Target, a DUF7352 domain-containing protein from Kurthia: MKVYKYPVRVNTVETIDLPLGAKPLSIAFQYDKVYIYALVKPEEQKTASVQVIVAGTGDPLPEDIDTFTYLNTIQMFDQQWNLHGFYKK

Starting binder, a nanobody (VHH): QVQLVESGGGLVQAGGSLRLSCAASGFTGKILQMAWYRQAPGKEREWVAAIIPSLGLTRYADSVKGRFTISRDNAKNTVYLQMNSLKPEDTAVYYCNVSTSVNPSGYQKYWGQGTQVTVSA

Predicted starting complex, target first:
């Protein structure tokens, strides 16, 4: 098992393909990009779709947000800009 | 050498408008983040607004939402802060902060020298 990172957009529900059986762990901000980190089997060649949403505090979320799993919150610009990560298999 | 030059500050009456500019030069990479901060006398520097071009995101401090707009001109490597409906509590030195990539790899943050904004009652 290894931890891989996958770039994600902000303020939109995005479908990404992860290796089958992957476990999303967290989001992180690196310079000008947001990533979702996942625990994966590097040899797995099959994929499964995962929905991801990253949104700021007070920003709109999808109406079905209660079906998503919360990952974590990242803080930027002296904790004035916070991004919250969610996913759904 | 990297330089950030703020301009557009001045004295304005409450309810008025100002447009701040921050021109960036002397860098070798691309602009990753651009932000405005301000510092009033006797207070700590506070974040005002930011733009992250690659994500298409802008964000504002609650105290300025709906009144201030951050924007950029890629051709001129310039970030702007349009300040409308100014209040006396907006009086501060405004600083631009720019983050760039650096060749061959890396990341650097730069600060301007500041421009004074004074809002009279």

The site combines the target's hydrophobic V10, F29, F77 and W81 with its polar Y31 and Q80 and acidic D32 and D59. The nanobody initially meets it mainly through CDR1 and CDR2, helped by framework W47 and CDR3 Y107. Numbering is sequential along each chain, not by an antibody scheme.

Every structure and outcome here comes from computational prediction, not measurement. Each trial mutates the parent sequence, meaning the best design so far.

## Trial 1

Q: Binder A35 grazes target F77, while A50 rests against target F77 and W81. What follows from A to D at position 35 and A to H at position 50?

A: Computed binding goes down, and the parent sequence stays. The variant cannot be placed reliably. A charge or extra bulk may fit poorly beside these aromatic rings.

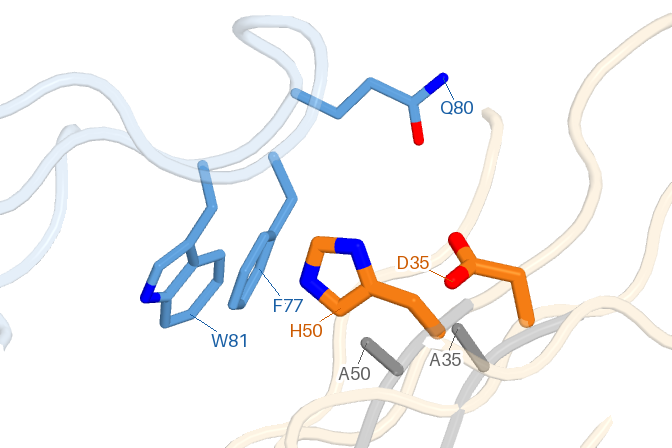
A to D at position 35 and A to H at position 50 near target F77, Q80 and W81, with old side chains gray, new ones orange and target residues blue. The close-ups each come from a single predicted structure, whose polar contacts are dashed; the description keeps to bonds found in a majority of the models.

## Trial 2

Q: Binder A50 and I52 both touch target F77 and W81, and I52 also reaches target F29 and D32. How do A to F at position 50 and I to W at position 52 fare?

A: The pair underperforms in silico and is dropped. No dependable pose emerges. Two large rings probably crowd a space the target's aromatics already fill.

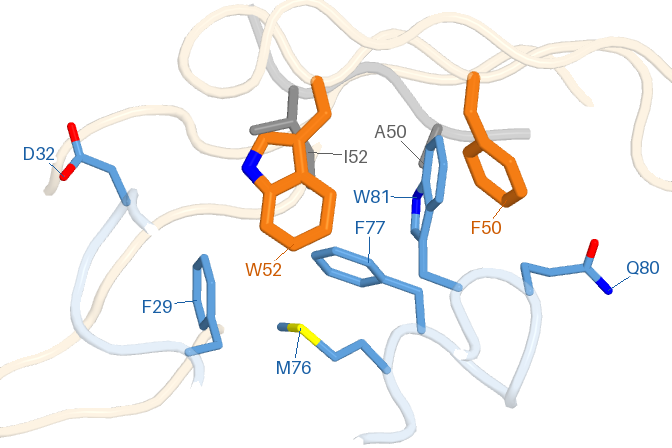
A to F at position 50 and I to W at position 52, near target F29, F77 and W81.

## Trial 3

Q: Binder S99, in CDR3, has no consistent target contact. What does S to A at position 99 do?

A: Computed binding is about level, so the parent sequence stays. Alanine makes no consistent contact either, and binder Q33 loses its packing on target F77. The hydroxyl seems to matter little in this pose.

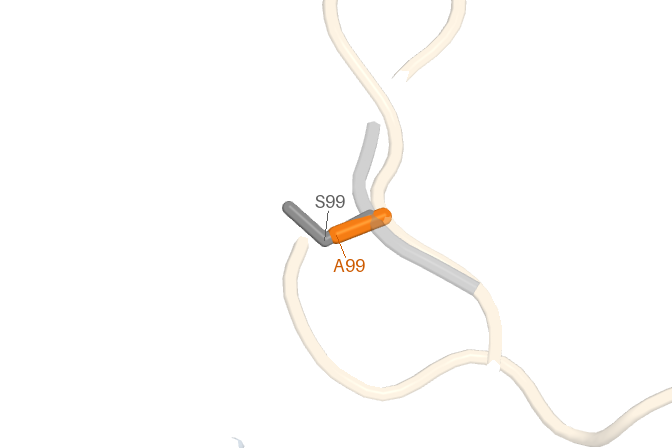
S to A at position 99, with no target residue close enough to draw.

## Trial 4

Q: In CDR2, binder T58 brushes target W81. Binder R59 lies against that ring, forms a salt bridge with target D59 and hydrogen bonds to the target's T57 backbone. What about T to I at position 58 with R to Y at position 59?

A: This variant is expected to be a stronger binder and becomes the parent sequence. I58 still only brushes target W81, while Y59 packs against it and hydrogen bonds to target D59.

The pose shifts. Binder L32 moves from target Y31 to F77, binder L55 gains target F29, and binder Q33 trades target F29 and the Y31 backbone for a hydrogen bond to W81. This reseating may explain the gain, though the trial cannot separate the two mutations.

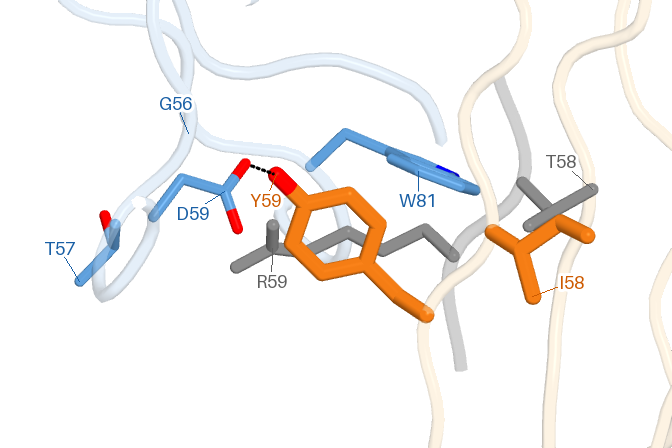
T to I at position 58 and R to Y at position 59, near target T57, D59 and W81.

## Trial 5

Q: Binder I52 contacts target F77 and W81, and binder L57 contacts target V10 and W81. What comes of I to E at position 52 with L to V at position 57?

A: Computed binding falls sharply, and both are discarded. With no trustworthy pose, the cause is uncertain, but glutamate would bring a charge against hydrophobic rings and valine has less reach than leucine.

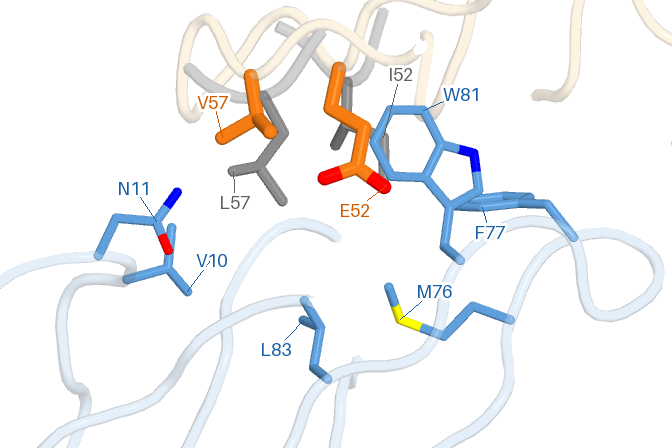
I to E at position 52 and L to V at position 57, overlaid on the parent's pose near target V10, F77 and W81.

## Trial 6

Q: Binder Y59 hydrogen bonds to target D59 and leans on W81, while binder N103 skims target Y31. How do Y to R at position 59 and N to G at position 103 perform?

A: They underperform in silico and are not kept. R59 forms a salt bridge with target D59 and retains W81, while G103 has no lasting contact. The pose shifts, taking binder L32 and Q33 off target F77 and breaking Q33's hydrogen bond to target W81. Those losses may outweigh the salt bridge.

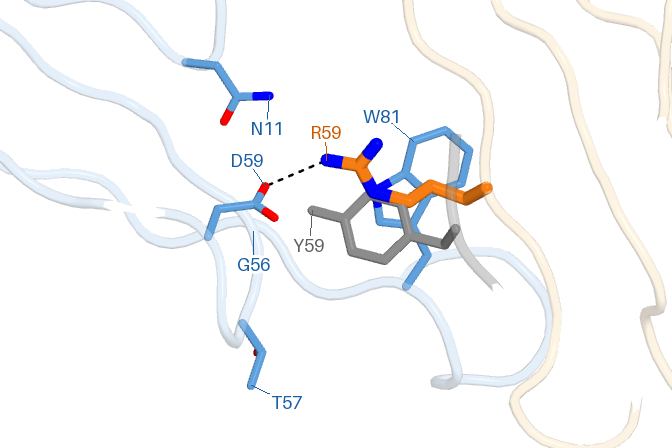
Y to R at position 59, near target T57, D59 and W81.

## Trial 7

Q: Binder Y59 engages target D59 and W81, whereas binder Q108 has no regular partner. What happens with Y to R at position 59 and Q to E at position 108?

A: A weaker binder is expected, so the parent sequence stands. R59 touches target W81 without a salt bridge, and E108 finds no partner. The pose shifts with the same losses as in trial 6, which points toward the shared arginine.

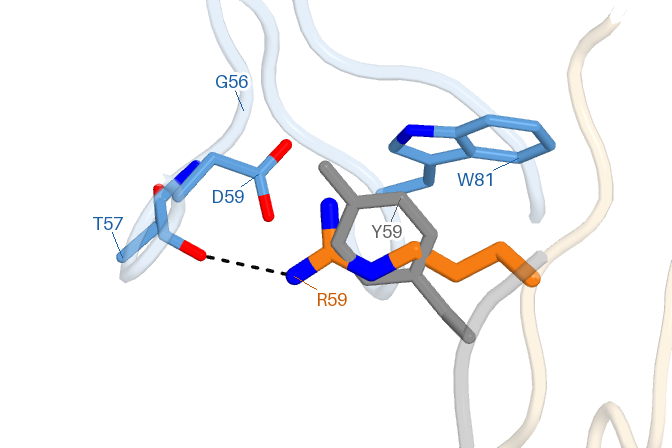
Y to R at position 59, beside target G56, T57, D59 and W81.

## Trial 8

Q: Binder I51 scarcely meets target W81, while L57 sits against target V10 and W81. What results from I to L at position 51 and L to P at position 57?

A: The variant underperforms badly in silico and is set aside. Its placement is unreliable. Proline may distort the CDR2 backbone as well as removing leucine's packing, though the mutation at 51 could contribute.

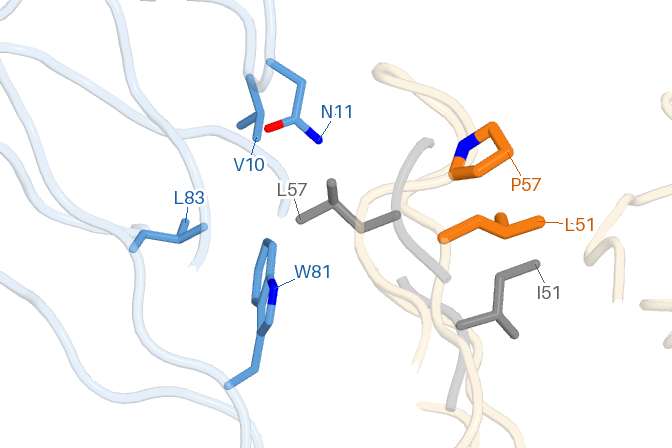
I to L at position 51 and L to P at position 57, near target V10 and W81.

## Trial 9

Q: Binder Q33 packs against target F77 and W81 and hydrogen bonds to the latter. Binder S99 now touches target F77 too. What do Q to Y at position 33 and S to L at position 99 bring?

A: Computed binding goes down, and neither is kept. Both new residues retain their packing partners, but the hydrogen bond disappears and binder L57 loses target W81. Added bulk apparently does not make up for these contacts.

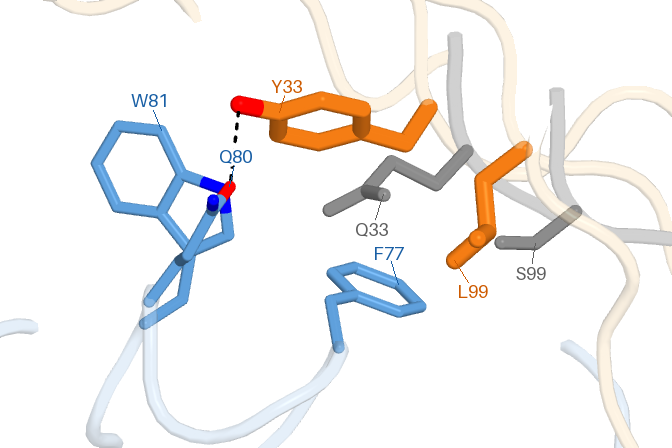
Q to Y at position 33 and S to L at position 99, near target F77, Q80 and W81.

## Trial 10

Q: Binder Y59 still contacts target D59 and W81. What does Y to R at position 59 do alone?

A: It is expected to give a weaker binder, and tyrosine stays. R59 regains the salt bridge and keeps target W81, but the pose shifts. Binder L32 and S99 lose target F77, and binder Q33 hydrogen bonds to the target's Y31 backbone instead of W81. This isolates a preference for tyrosine in this parent sequence, probably through how it seats the other residues.

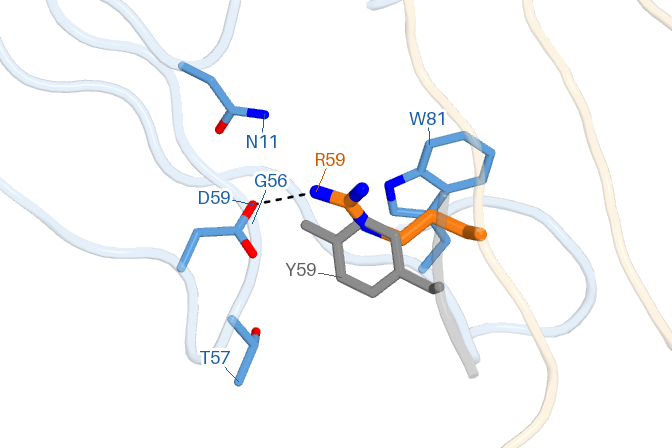
Y to R at position 59, with target N11, T57, D59 and W81.

## Trial 11

Q: Binder S101, in CDR3, lies against target Y31. What is the effect of S to A at position 101?

A: Computed binding goes up, and A101 joins the parent sequence. Alanine touches the same ring, so the contacts alone do not explain the gain. A small nonpolar group may suit that aromatic surface better than a hydroxyl.

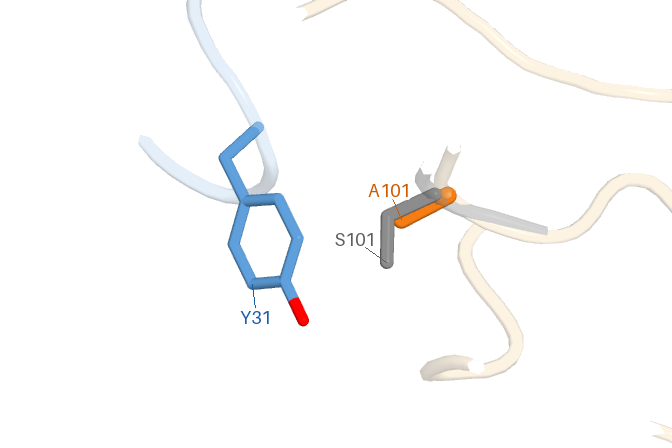
S to A at position 101, beside target Y31.

## Trial 12

Q: Binder S99 touches target F77, and binder A101 touches target Y31. How do S to F at position 99 and A to V at position 101 fare?

A: They underperform in silico and are dropped. F99 reaches target F77 and D78, but V101 loses steady contact. Binder Y107 gives up target F77 and a hydrogen bond to the D78 backbone. Although binder Y59 gains contact with target D59, the larger side chains may unsettle CDR3.

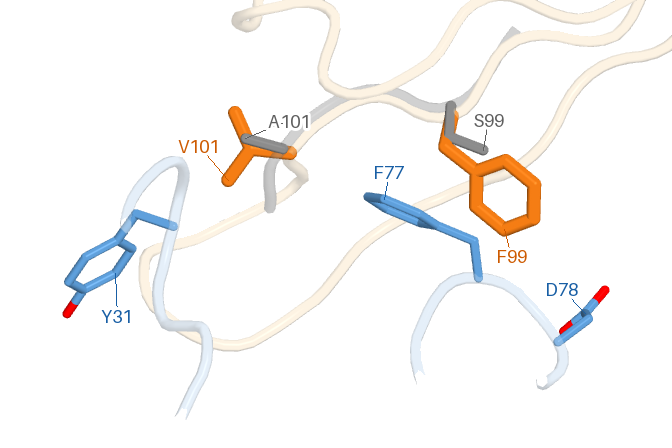
S to F at position 99 and A to V at position 101, near target Y31, F77 and D78.

## Trial 13

Q: Binder Q33 touches target F77 and hydrogen bonds to W81, while binder I52 rests on both rings. What follows from Q to R at position 33 and I to V at position 52?

A: A much weaker binder is expected, and the parent sequence stays. R33 keeps only target F77, and V52 only target W81. Binder W47 and A50 both lose target W81, and W47 also loses target Q80. The central packing seems to loosen, but neither mutation is tested alone.

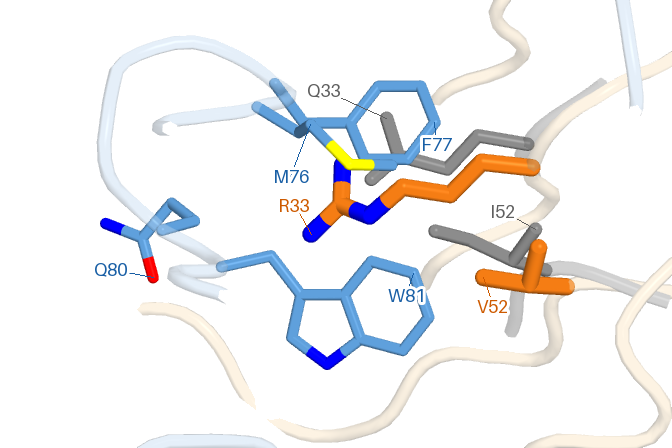
Q to R at position 33 and I to V at position 52, near target F77, Q80 and W81.

## Trial 14

Q: Binder K30 lies along target Y31 and forms a salt bridge with target D32, whose backbone hydrogen bonds to binder S54. What about K to G at position 30 with S to D at position 54?

A: Computed binding drops steeply, and the pair is discarded. No reliable pose results. Removing a positive charge and adding a negative one near target D32 plausibly turns attraction into repulsion.

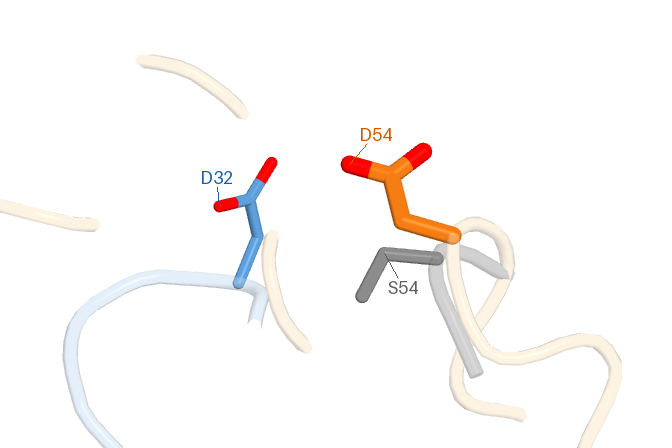
S to D at position 54, beside target D32.

## Trial 15

Q: Binder Q33 contacts target F77 and hydrogen bonds to W81, while binder Y59 now just packs against target W81. What comes of Q to R at position 33 with Y to R at position 59?

A: The pair outperforms in silico and enters the parent sequence. R33 keeps target F77 and hydrogen bonds to target Q80. R59 keeps target W81 and forms a salt bridge with target D59.

Each arginine appears earlier in losing variants, so context matters. R33 may need I52 nearby, and its bond to target Q80 may suit R59 better than glutamine's bond to W81 does. Binder A101, absent from the earlier R59 trials, could also contribute.

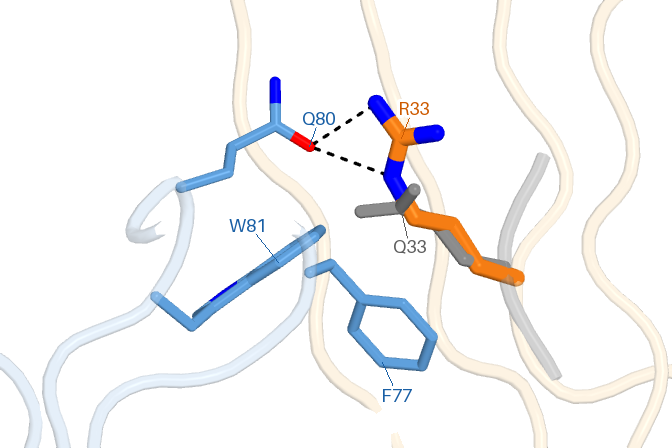
Q to R at position 33, near target F77, Q80 and W81.

## Trial 16

Q: Binder S99 sits against target F77. What does S to L at position 99 do by itself?

A: Computed binding goes down, so serine stays. Leucine touches the same ring, and the contacts offer no explanation. Space here may be limited.

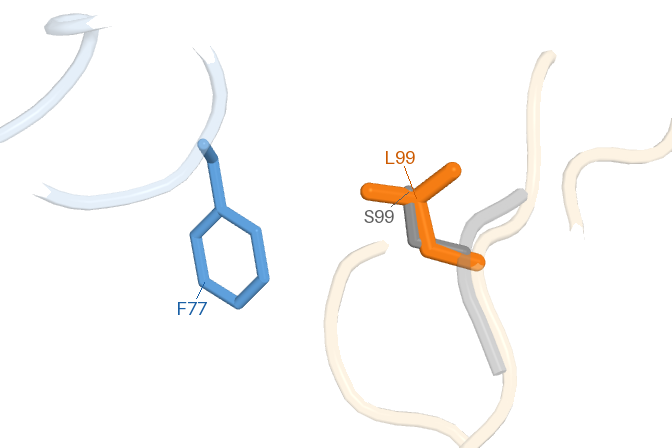
S to L at position 99, beside target F77.

## Trial 17

Q: Binder K30 touches target Y31 and pairs with the charge of target D32. Binder R33 touches target F77 and hydrogen bonds to Q80. How do K to L at position 30 and R to Q at position 33 perform?

A: The variant is expected to be a weaker binder and is not kept. L30 preserves the packing but loses the salt bridge, and Q33 keeps target F77 while switching its hydrogen bond to W81. Either change could account for the decline.

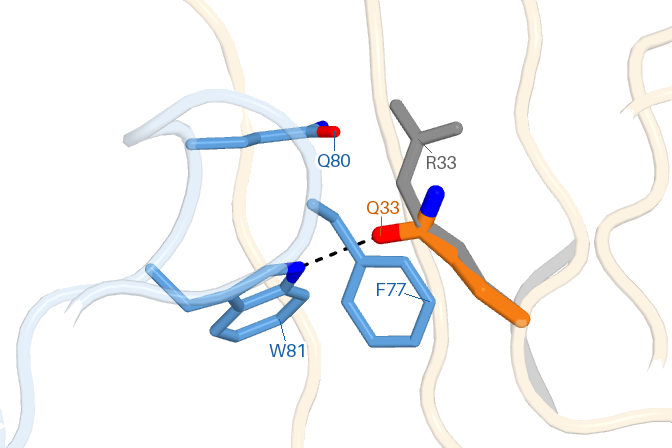
R to Q at position 33, near target F77, Q80 and W81.

## Trial 18

Q: Binder A50, in CDR2, rests against target W81. What happens with A to L at position 50?

A: It underperforms severely in silico, and alanine stays. The variant cannot be positioned with confidence. Together with trials 1 and 2, this single mutation suggests there is room only for a small side chain.

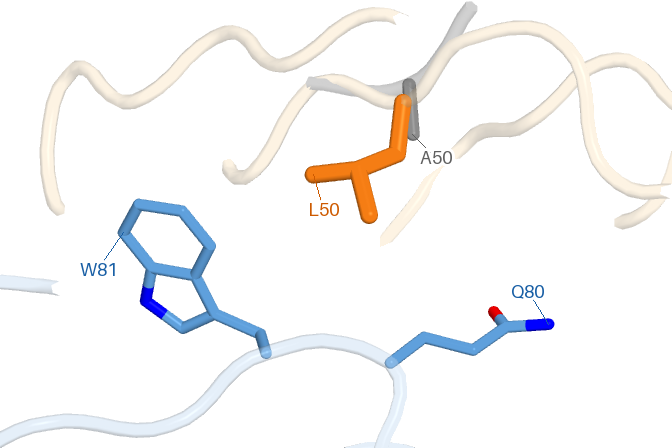
A to L at position 50, near target Q80 and W81.

## What this target wants

The best design comes from trial 15: QVQLVESGGGLVQAGGSLRLSCAASGFTGKILRMAWYRQAPGKEREWVAAIIPSLGLIRYADSVKGRFTISRDNAKNTVYLQMNSLKPEDTAVYYCNVSTAVNPSGYQKYWGQGTQVTVSA

It carries Q to R at position 33, T to I at position 58 and S to A at position 101, with position 59 back at arginine. It is expected to be a much stronger binder than the start, and its predicted interface is moderately confident.

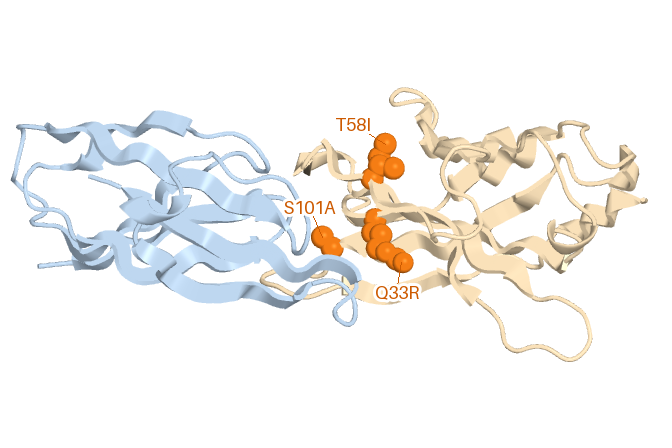
The final complex, with the target pale blue, the binder pale orange and side chains that differ from the start as orange spheres.

The predictions favor a close hydrophobic fit around target F77 and W81, supplied by binder L32, a small A50, and aliphatic I52 and L57. Binder L55 extends this surface to target V10, F29 and V34. In CDR3 they favor small residues, with S99 against target F77 and A101 against target Y31.

Around that core, they favor positive and polar partners. Binder K30, R59 and K109 form salt bridges with target D32, D59 and D78, respectively, while binder S54 and Y107 hydrogen bond to the target backbone at D32 and D78. Binder R33 bonds to target Q80 and is best considered together with position 59: tyrosine is preferred there alongside Q33, yet two arginines outperform that pairing in silico.

The predictions argue against bulk at binder positions 50 and 99. Less directly, from paired mutations, they also discourage replacing I52 or L57, enlarging A101, removing the charge of K30, or placing an acid near target D32.